# Reading the interface between a minibinder and a YcnI-like protein

The binder covered a patch of tryptophan-rich strands, edged by charged side chains and adjoining a helix and several loops. This surface belonged to the target, a YcnI-like domain-containing protein from Gammaproteobacteria.

Target sequence: MKDQLSNPLSTCFATGLVIALFSGAAHAHVSVSSDTAFSASRYEIKLTVPHGCEDSDTYRVEVQIPASLSSVRPMDSLFGKAEPIMNDAGDAIEKIVWNKSAADVLVEDSHYYEFAIRAKLPEAEFVTLYLPTIQYCRDKSGNELQSEWVGMGSHDDHGASGDEAPAPSFMIFPKRFPGWNKYTAADHLHDMSIFSDAEIVWSGSSAYSPNPTTLEMIQGDADSVVLEQLHPGMEFWVKY

The starting design, a 75-residue minibinder, met it mainly through its second and fourth helices.

Starting sequence: MDIDEILNALSEDPEEMMEAVMEALEGKDDDEQLEILKEIEKRLDEREDESESIEQFKRMLKWLILILEFQMEER

Here is the predicted structure of the unmutated complex.
């Protein structure tokens, strides 16, 4: 079932799919566009840079690497050779930089770019990892601009007091098998859409399903309670 | 764990009782799960126990059965 729902056409539909991916030019986020990340697995982090800074082309991207990742291996990009920068102890990659030569900087913002990193994920369940990213752009006159994709967490309103640009991120999911799986929420899980691959999520006397018809059935019964979030320490069951 | 073991280990906490049921469902296919759930429901009805915890446990079983039946019919 997952393959059918994840095909580029079905999410979106057909030629309109490309338009939906960019949702209009207003979405400028550097983001992670990889497959589902599983606990303790080898994983490829794909970062997409959908456009430059205002009308200027991207020439350099700096990505902070969470310390919990191990065996980190950056991929060279169309910018050229990836530059890993080690931590102070010299035993782990702390940051990766992709930088293109001045000769390759485009006249204006007309391209999107992709960068990739392979790493071993930590053993973790329902944990979001952030990769704070600084994007540097340059116009043809040599004026430099940058965008900082460094926002992390939580219930910030974005726009009042902190960074409005969220860092690229992804959630690590526990390993799972078909049928029922039991988990404990380590952190507050506000967004039940993380269970889009599940059939049922069950905790106590509450349930959730990503299937719209099943969810409507749960919502419509006066004796039932929709599971809308999971608090730290809650035990719950997920049927895949 | 079989149904007799679940019924012999009933507690005063509906969530603990449901936990034992969920453990019994692990590794079973959908038809087996439904048969187990319906048999537990049937045996609880026969016991004539009207305690609040048993009634809540029955409601949780009924809900799970309905959801599973609905999803099996969609396949």
């Amino acid at each position: 079932m997952k393959d059918q729902l994840s095909n580029p056409l079905s999410t979106c539909f057909a030629t309109g799919l490309v338009i939906a991916l960019f949702s209009g030019a207003a979405h400028a986020h550097v983001s992670v566009s990889s497959d589902t990340a599983f606990s303790a697995s080898r994983y490829e982090i794909k970062l997409t840079v959908p456009h430059g800074c205002e009308d200027s082309d991207t020439y350099r991207v700096e990505v902070q690497i969470p310390a919990s990742l191990s065996s980190v291996r950056p991929m060279d990009s169309l910018f050229g050779k990836a530059e890993p920068i080690m931590n102070d102890a010299g035993d782990a990659i702390e940051k990766i930089v992709w930088n293109k030569s001045a000769a390759d900087v485009l006249v204006e913002d007309s391209h999107y770019y992709e960068f990739a990193i392979r790493a071993k994920l930590p053993e973790a369940e329902f944990v979001t990892l952030y990769l704070p990213t600084i994007q540097y752009c340059r116009d043809k006159s040599g004026n430099e601009l940058q965008s900082e994709w460094v926002g992390m967490g939580s219930h910030d309103d974005h726009g009042a007091s902190g960074d409005e640009a969220p860092a690229p991120s992804f959630m690590i999911f526990p390993k799972r098998f078909p049928g029922w799986n039991k988990y404990t929420a380590a952190d507050h899980l506000h967004d039940m859409s993380i269970f889009s691959d599940a059939e049922i999520v069950w905790s106590g006397s509450s349930a959730y399903s990503p299937n719209p018809t099943t969810l409507e059935m749960i919502q419509g019964d006066a004796d039932s309670v929709v599971l809308e979030q999971l608090h730290p320490g809650m035990e719950f069951w997920v049927k895949y | 764990m079989d149904i007799d073991e679940i019924l012999n280990a009933l507690s005063e906490d509906p969530e603990e009782m449901m936990e034992a049921v969920m453990e019994a469902l692990e590794g079973k296919d959908d038809d087996e799960q439904l048969e187990i759930l319906k048999e537990i429901e049937k045996r609880l009805d026969e016991r004539e126990d009207e305690s609040e915890s048993i009634e809540q446990f029955k409601r949780m079983l009924k809900w799970l059965i309905l959801i599973l039946e609905f999803q099996m019919e969609e396949r």

Computation, not experiment, underlay every structure and every effect on binding described here. Each candidate carried one swap in the parent sequence, meaning the best design up to that point.

## Q71N

Q71, on the binder's fourth helix, hydrogen-bonded to the backbone of target E199 and rested against I200. The predicted change in binding for Q71N was a decrease. N71 bonded to target T214 instead, probably being too short to keep the original contacts.

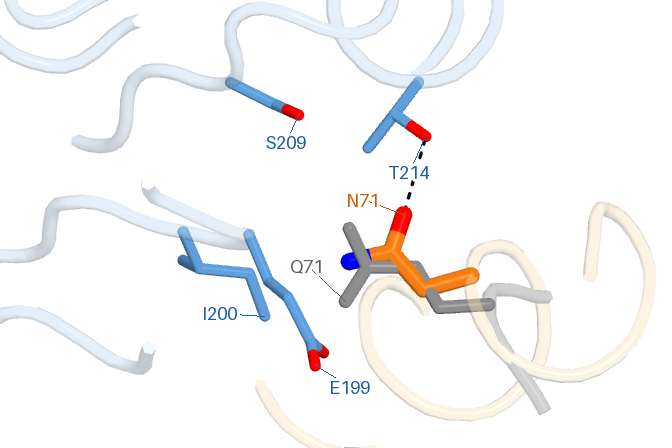
Q71N, with the old side chain gray, the new one orange, and target E199, I200, S209 and T214 blue. In every panel, a dashed line is a polar contact in that particular model; the text follows the consensus of the predictions, so the two can differ.

## L25K

Binder L25, on the second helix, lay against target W180. When lysine was introduced, the computed verdict was impaired binding. The candidate could not be placed reliably, so I can only infer that a charge suited the indole ring less well than leucine did.

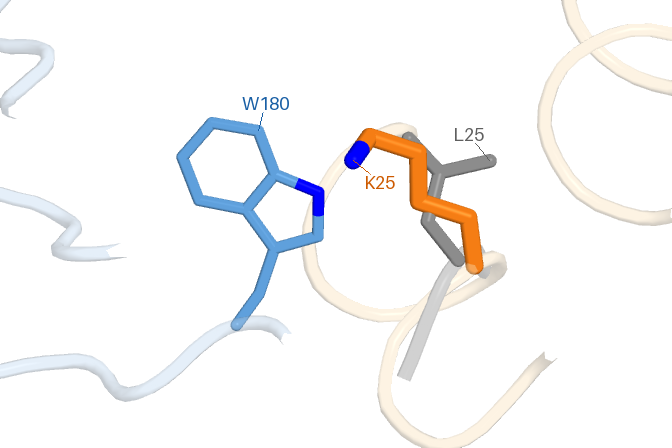
L25K overlaid on the earlier design's pose, beside target W180.

## D30E

D30, on the binder's third helix, formed a salt bridge with target K239. Per the model, D30E probably impaired recognition of the target. E30 kept the bridge but also approached target E199, suggesting that the extra length brought repulsion.

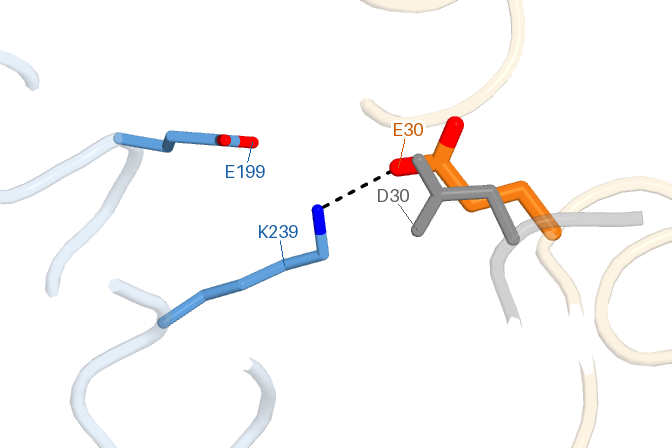
D30E with target E199 and K239.

## R75Y

The binder's terminal R75 paired with target E199 while sitting near the like charge of K239. With R75Y, predicted binding weakened. Tyrosine found no lasting partner, so the salt bridge had apparently been worth more than any relief from repulsion.

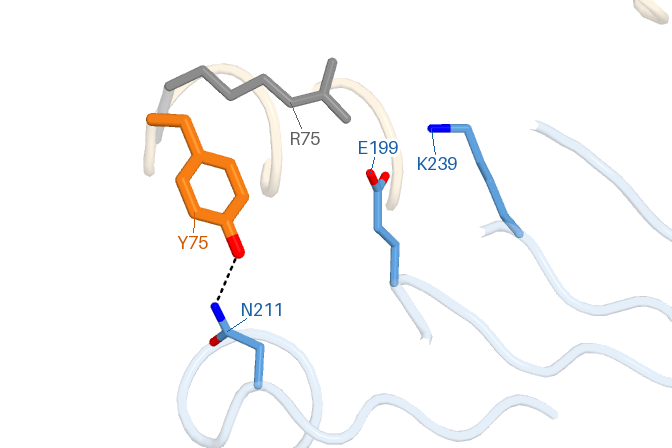
R75Y with target E199, N211 and K239.

## E19I

On the second helix, binder E19 lay near target E235 and against K182 and W237, forming a salt bridge with the lysine and a hydrogen bond with the tryptophan. E19I was predicted to bind less strongly than the parent sequence. Isoleucine only grazed those residues and could make neither polar interaction, which likely explained the loss.

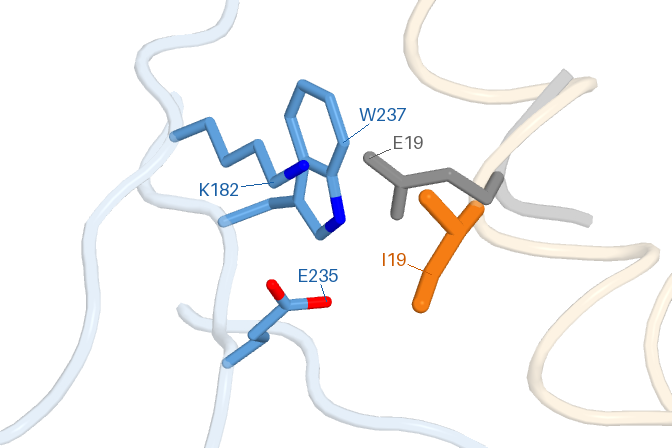
E19I with target K182, E235 and W237.

## L68H

Binder L68, on the fourth helix, leaned on target K239. For L68H, the computed effect was a drop in binding. Histidine gained a hydrogen bond to that lysine, but perhaps this did not repay the cost of taking a polar ring out of water.

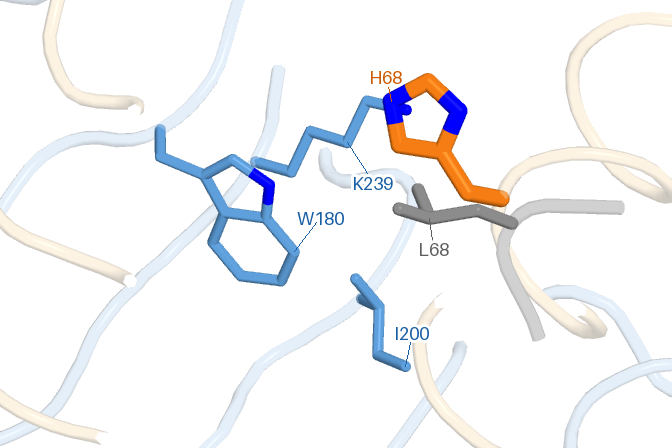
L68H with target W180, I200 and K239.

## E15I

E15, on the binder's second helix, touched the target loop at G204. Once isoleucine replaced it, the prediction was for poorer binding. No dependable arrangement of the complex emerged, leaving no contacts to explain why.

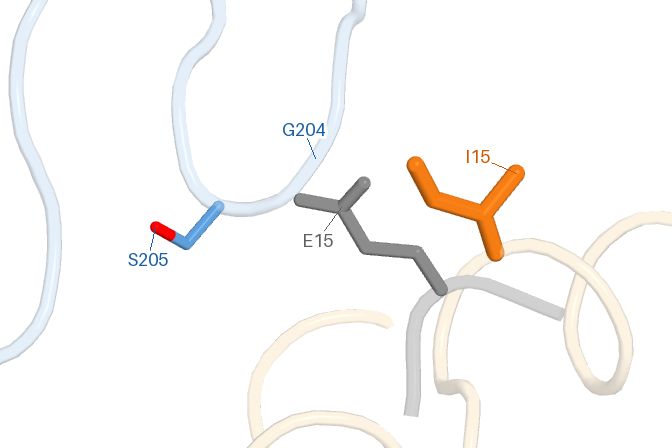
E15I with target G204 and S205.

## F70L

Binder F70, on the fourth helix, covered T213, T214 and M217 of the target helix. According to the model, F70L probably harmed recognition. The binder's placement became uncertain, though a plausible reading is that leucine could not span the surface the ring had covered.

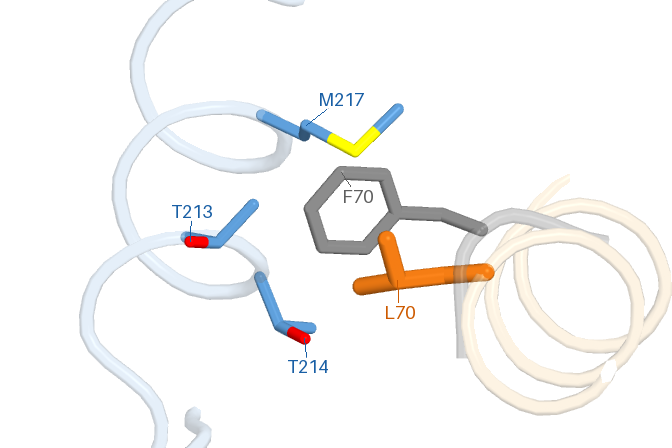
F70L with target T213, T214 and M217.

## Q71E

The parent sequence was still the starting design, its Q71 touching target I200 and the E199 backbone. With Q71E, predicted binding improved, and the swap was carried forward. E71 pressed against target T214 and hydrogen-bonded to it despite the nearby charge of E199, while binder L68 gained contact with target I200. Asparagine had also bonded to T214, so that bond alone was not enough. Glutamate's longer reach or stronger, charged acceptor may have made the difference.

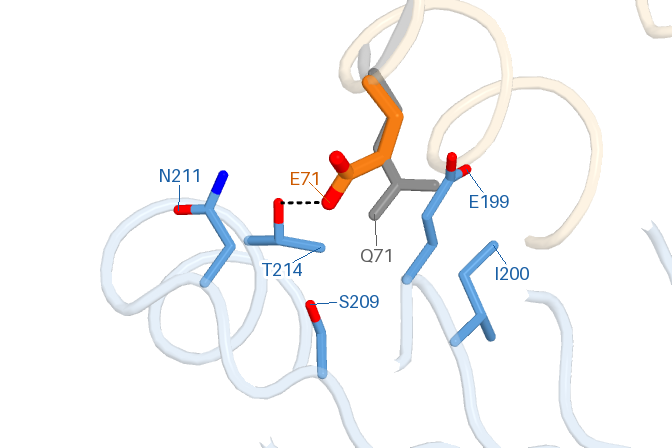
Q71E with target E199, I200, S209, N211 and T214.

## R59E

In the new parent sequence, R59 on the fourth helix touched target D223. R59E was expected to leave the binder about equally potent, and it was not kept. E59 had no persistent target contact, suggesting that the arginine had contributed little in this background.

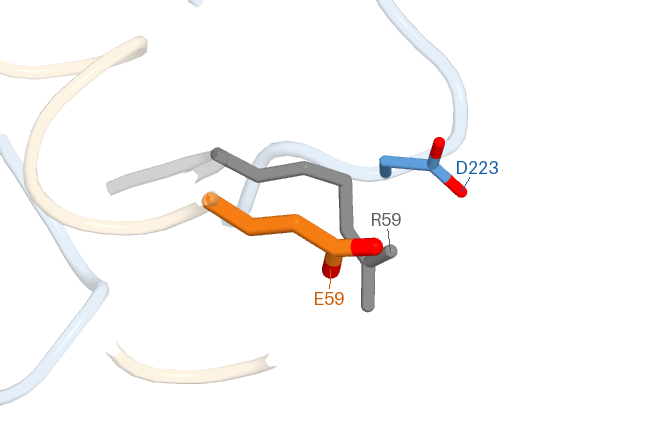
R59E with target D223.

## E15M

Binder E15, still against target G204, was next changed to methionine. The predicted change in binding was a large decrease. As with isoleucine, the complex could not be modelled with confidence, which hinted that nonpolar side chains suited this position poorly.

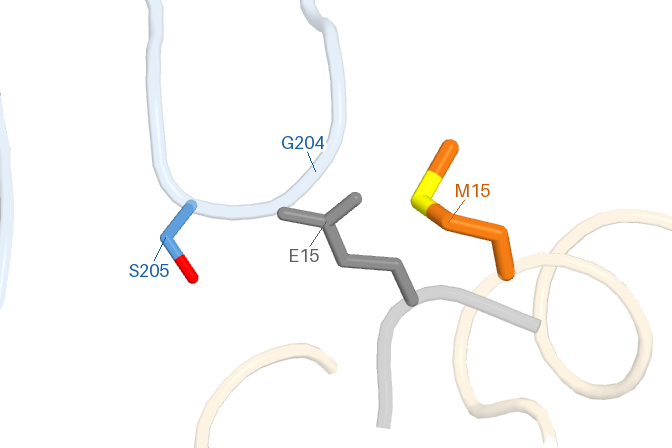
E15M with target G204 and S205.

## E26K

E26, in the loop after the binder's second helix, rested on target W237. With lysine in its place, the computed verdict was weaker binding. K26 only brushed target W180, while binder E19 lost its hydrogen bond to W237 and binder E23 its contact with that ring. The swap seemed to loosen the whole neighbourhood.

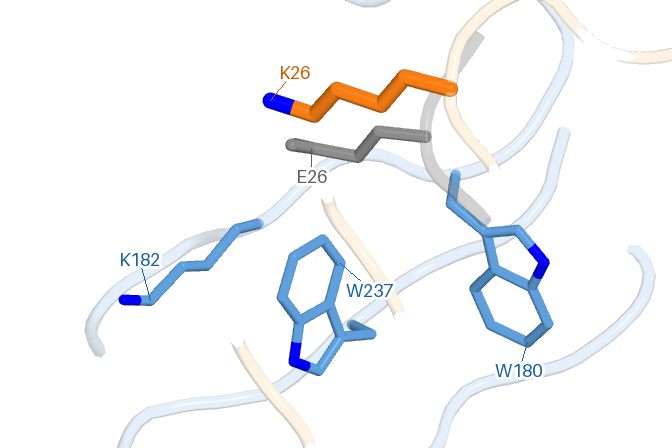
E26K with target W180, K182 and W237.

## M22Y

Binder M22, on the second helix, nestled against target W180 and W237. Per the model, M22Y probably impaired recognition severely. There was no trustworthy pose to inspect, but I suspect a rigid phenol ring could not fit where flexible methionine had.

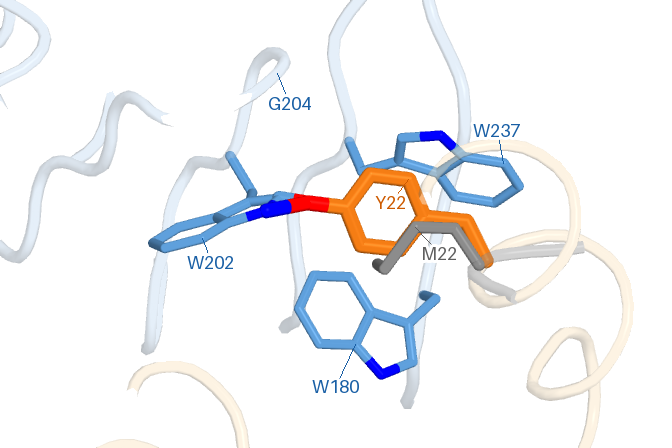
M22Y with target W180, W202, G204 and W237.

## E15Q

This swap kept the shape of binder E15, beside target G204, and removed its charge. With E15Q, predicted binding weakened sharply. Q15 hardly reached G204, and binder E19 and E23 lost their hold on target W237. Taken with isoleucine and methionine, this pointed to a need for the carboxylate, although the G204 contact did not explain why.

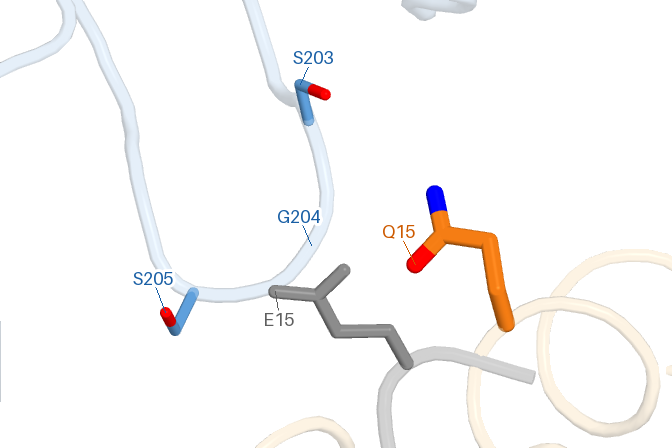
E15Q with target S203, G204 and S205.

## W63L

W63, on the binder's fourth helix, lay across target M217, D221 and S224. W63L was predicted to make the binder more potent, and this candidate became the parent sequence. L63 kept M217 and D221 and reached target W202.

Elsewhere, binder E15 gained a hydrogen bond to target S205, and binder R59 a salt bridge to target D223. Binder I67 traded target M217 for T214, while binder L68 and F70 let go of target I200 and T214, respectively. The smaller side chain may have allowed the helices to settle into a better fit.

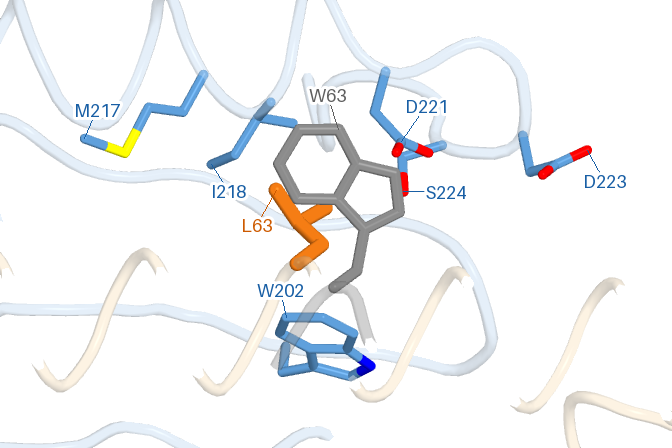
W63L with target W202, M217, I218, D221, D223 and S224.

## L64A

Next along the helix, binder L64 contacted target W180 and W202. The modelled effect of L64A on binding was a decrease. Alanine merely skimmed W202, probably leaving a hydrophobic gap that a new salt bridge from binder E71 to target K239 did not offset.

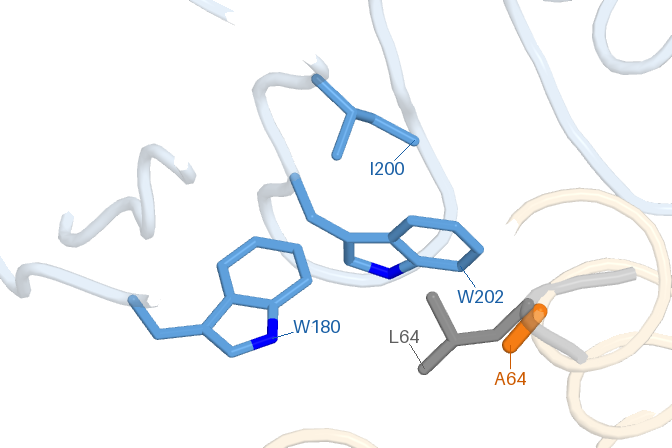
L64A with target W180, I200 and W202.

## E19D

Binder E19 still paired with target K182 and hydrogen-bonded to W237. When aspartate was introduced, the computed verdict was essentially no change, and the parent sequence stood. D19 preserved both interactions. Set beside E19I, this suggested that the acidic group mattered more than side-chain length.

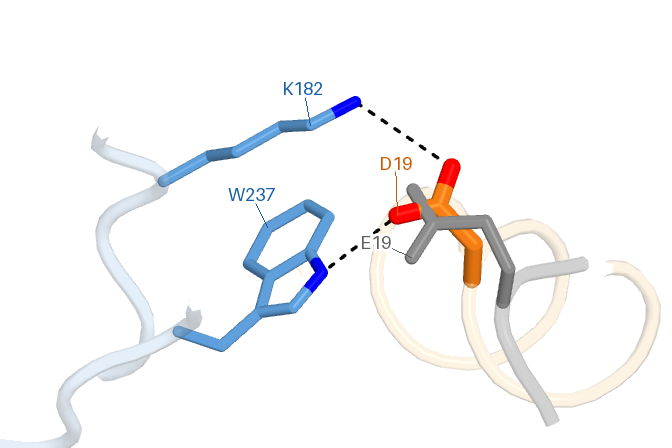
E19D with target K182 and W237.

## K42R

K42, on the binder's third helix, had no sustained contact with the target. By the model's account, K42R probably left recognition intact, and it was not adopted. Arginine found no partner either, consistent with a conservative swap away from the interface.

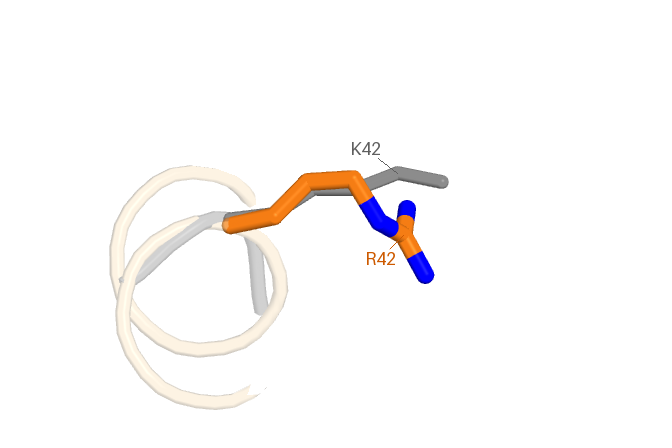
K42R, with no target residue near enough to draw.

## The design with Q71E and W63L

The best design carried Q71E and W63L. It was predicted to bind far better than the starting design, and its interface was modelled with confidence.

Final sequence: MDIDEILNALSEDPEEMMEAVMEALEGKDDDEQLEILKEIEKRLDEREDESESIEQFKRMLKLLILILEFEMEER

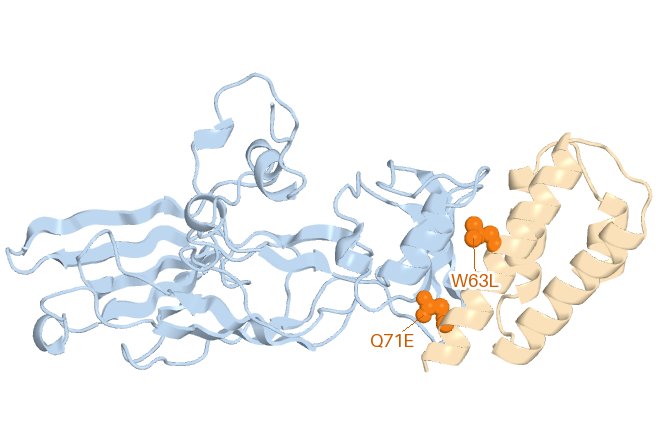
The final complex, with the target pale blue, the binder pale orange, and binder L63 and E71 as orange spheres.

## What this target wanted from a binder

The predictions favored a hydrophobic centre of well-fitted side chains: binder M22 and L64 against the target's tryptophans, L63 between target W202 and M217, and aromatic F70 on the target helix. Size had no simple rule, since leucine beat tryptophan at binder position 63, whereas shrinking 64 or 70 was unfavorable and tyrosine at 22 strongly so. Leucine was also preferred to the polar replacements tried at 25 and 68.

Around that centre, the predictions favored acidic binder residues: glutamate at 15 beside target G204 and S205, either acid at 19 for target K182 and W237, aspartate at 30 for target K239, and glutamate at 71 for target T214. Binder R75 supplied the opposite charge for target E199. The changes to avoid here were removing the carboxylate at binder position 19 or especially 15, reversing the charge at 26, lengthening 30, shortening 71 to asparagine, and trading the terminal arginine for tyrosine.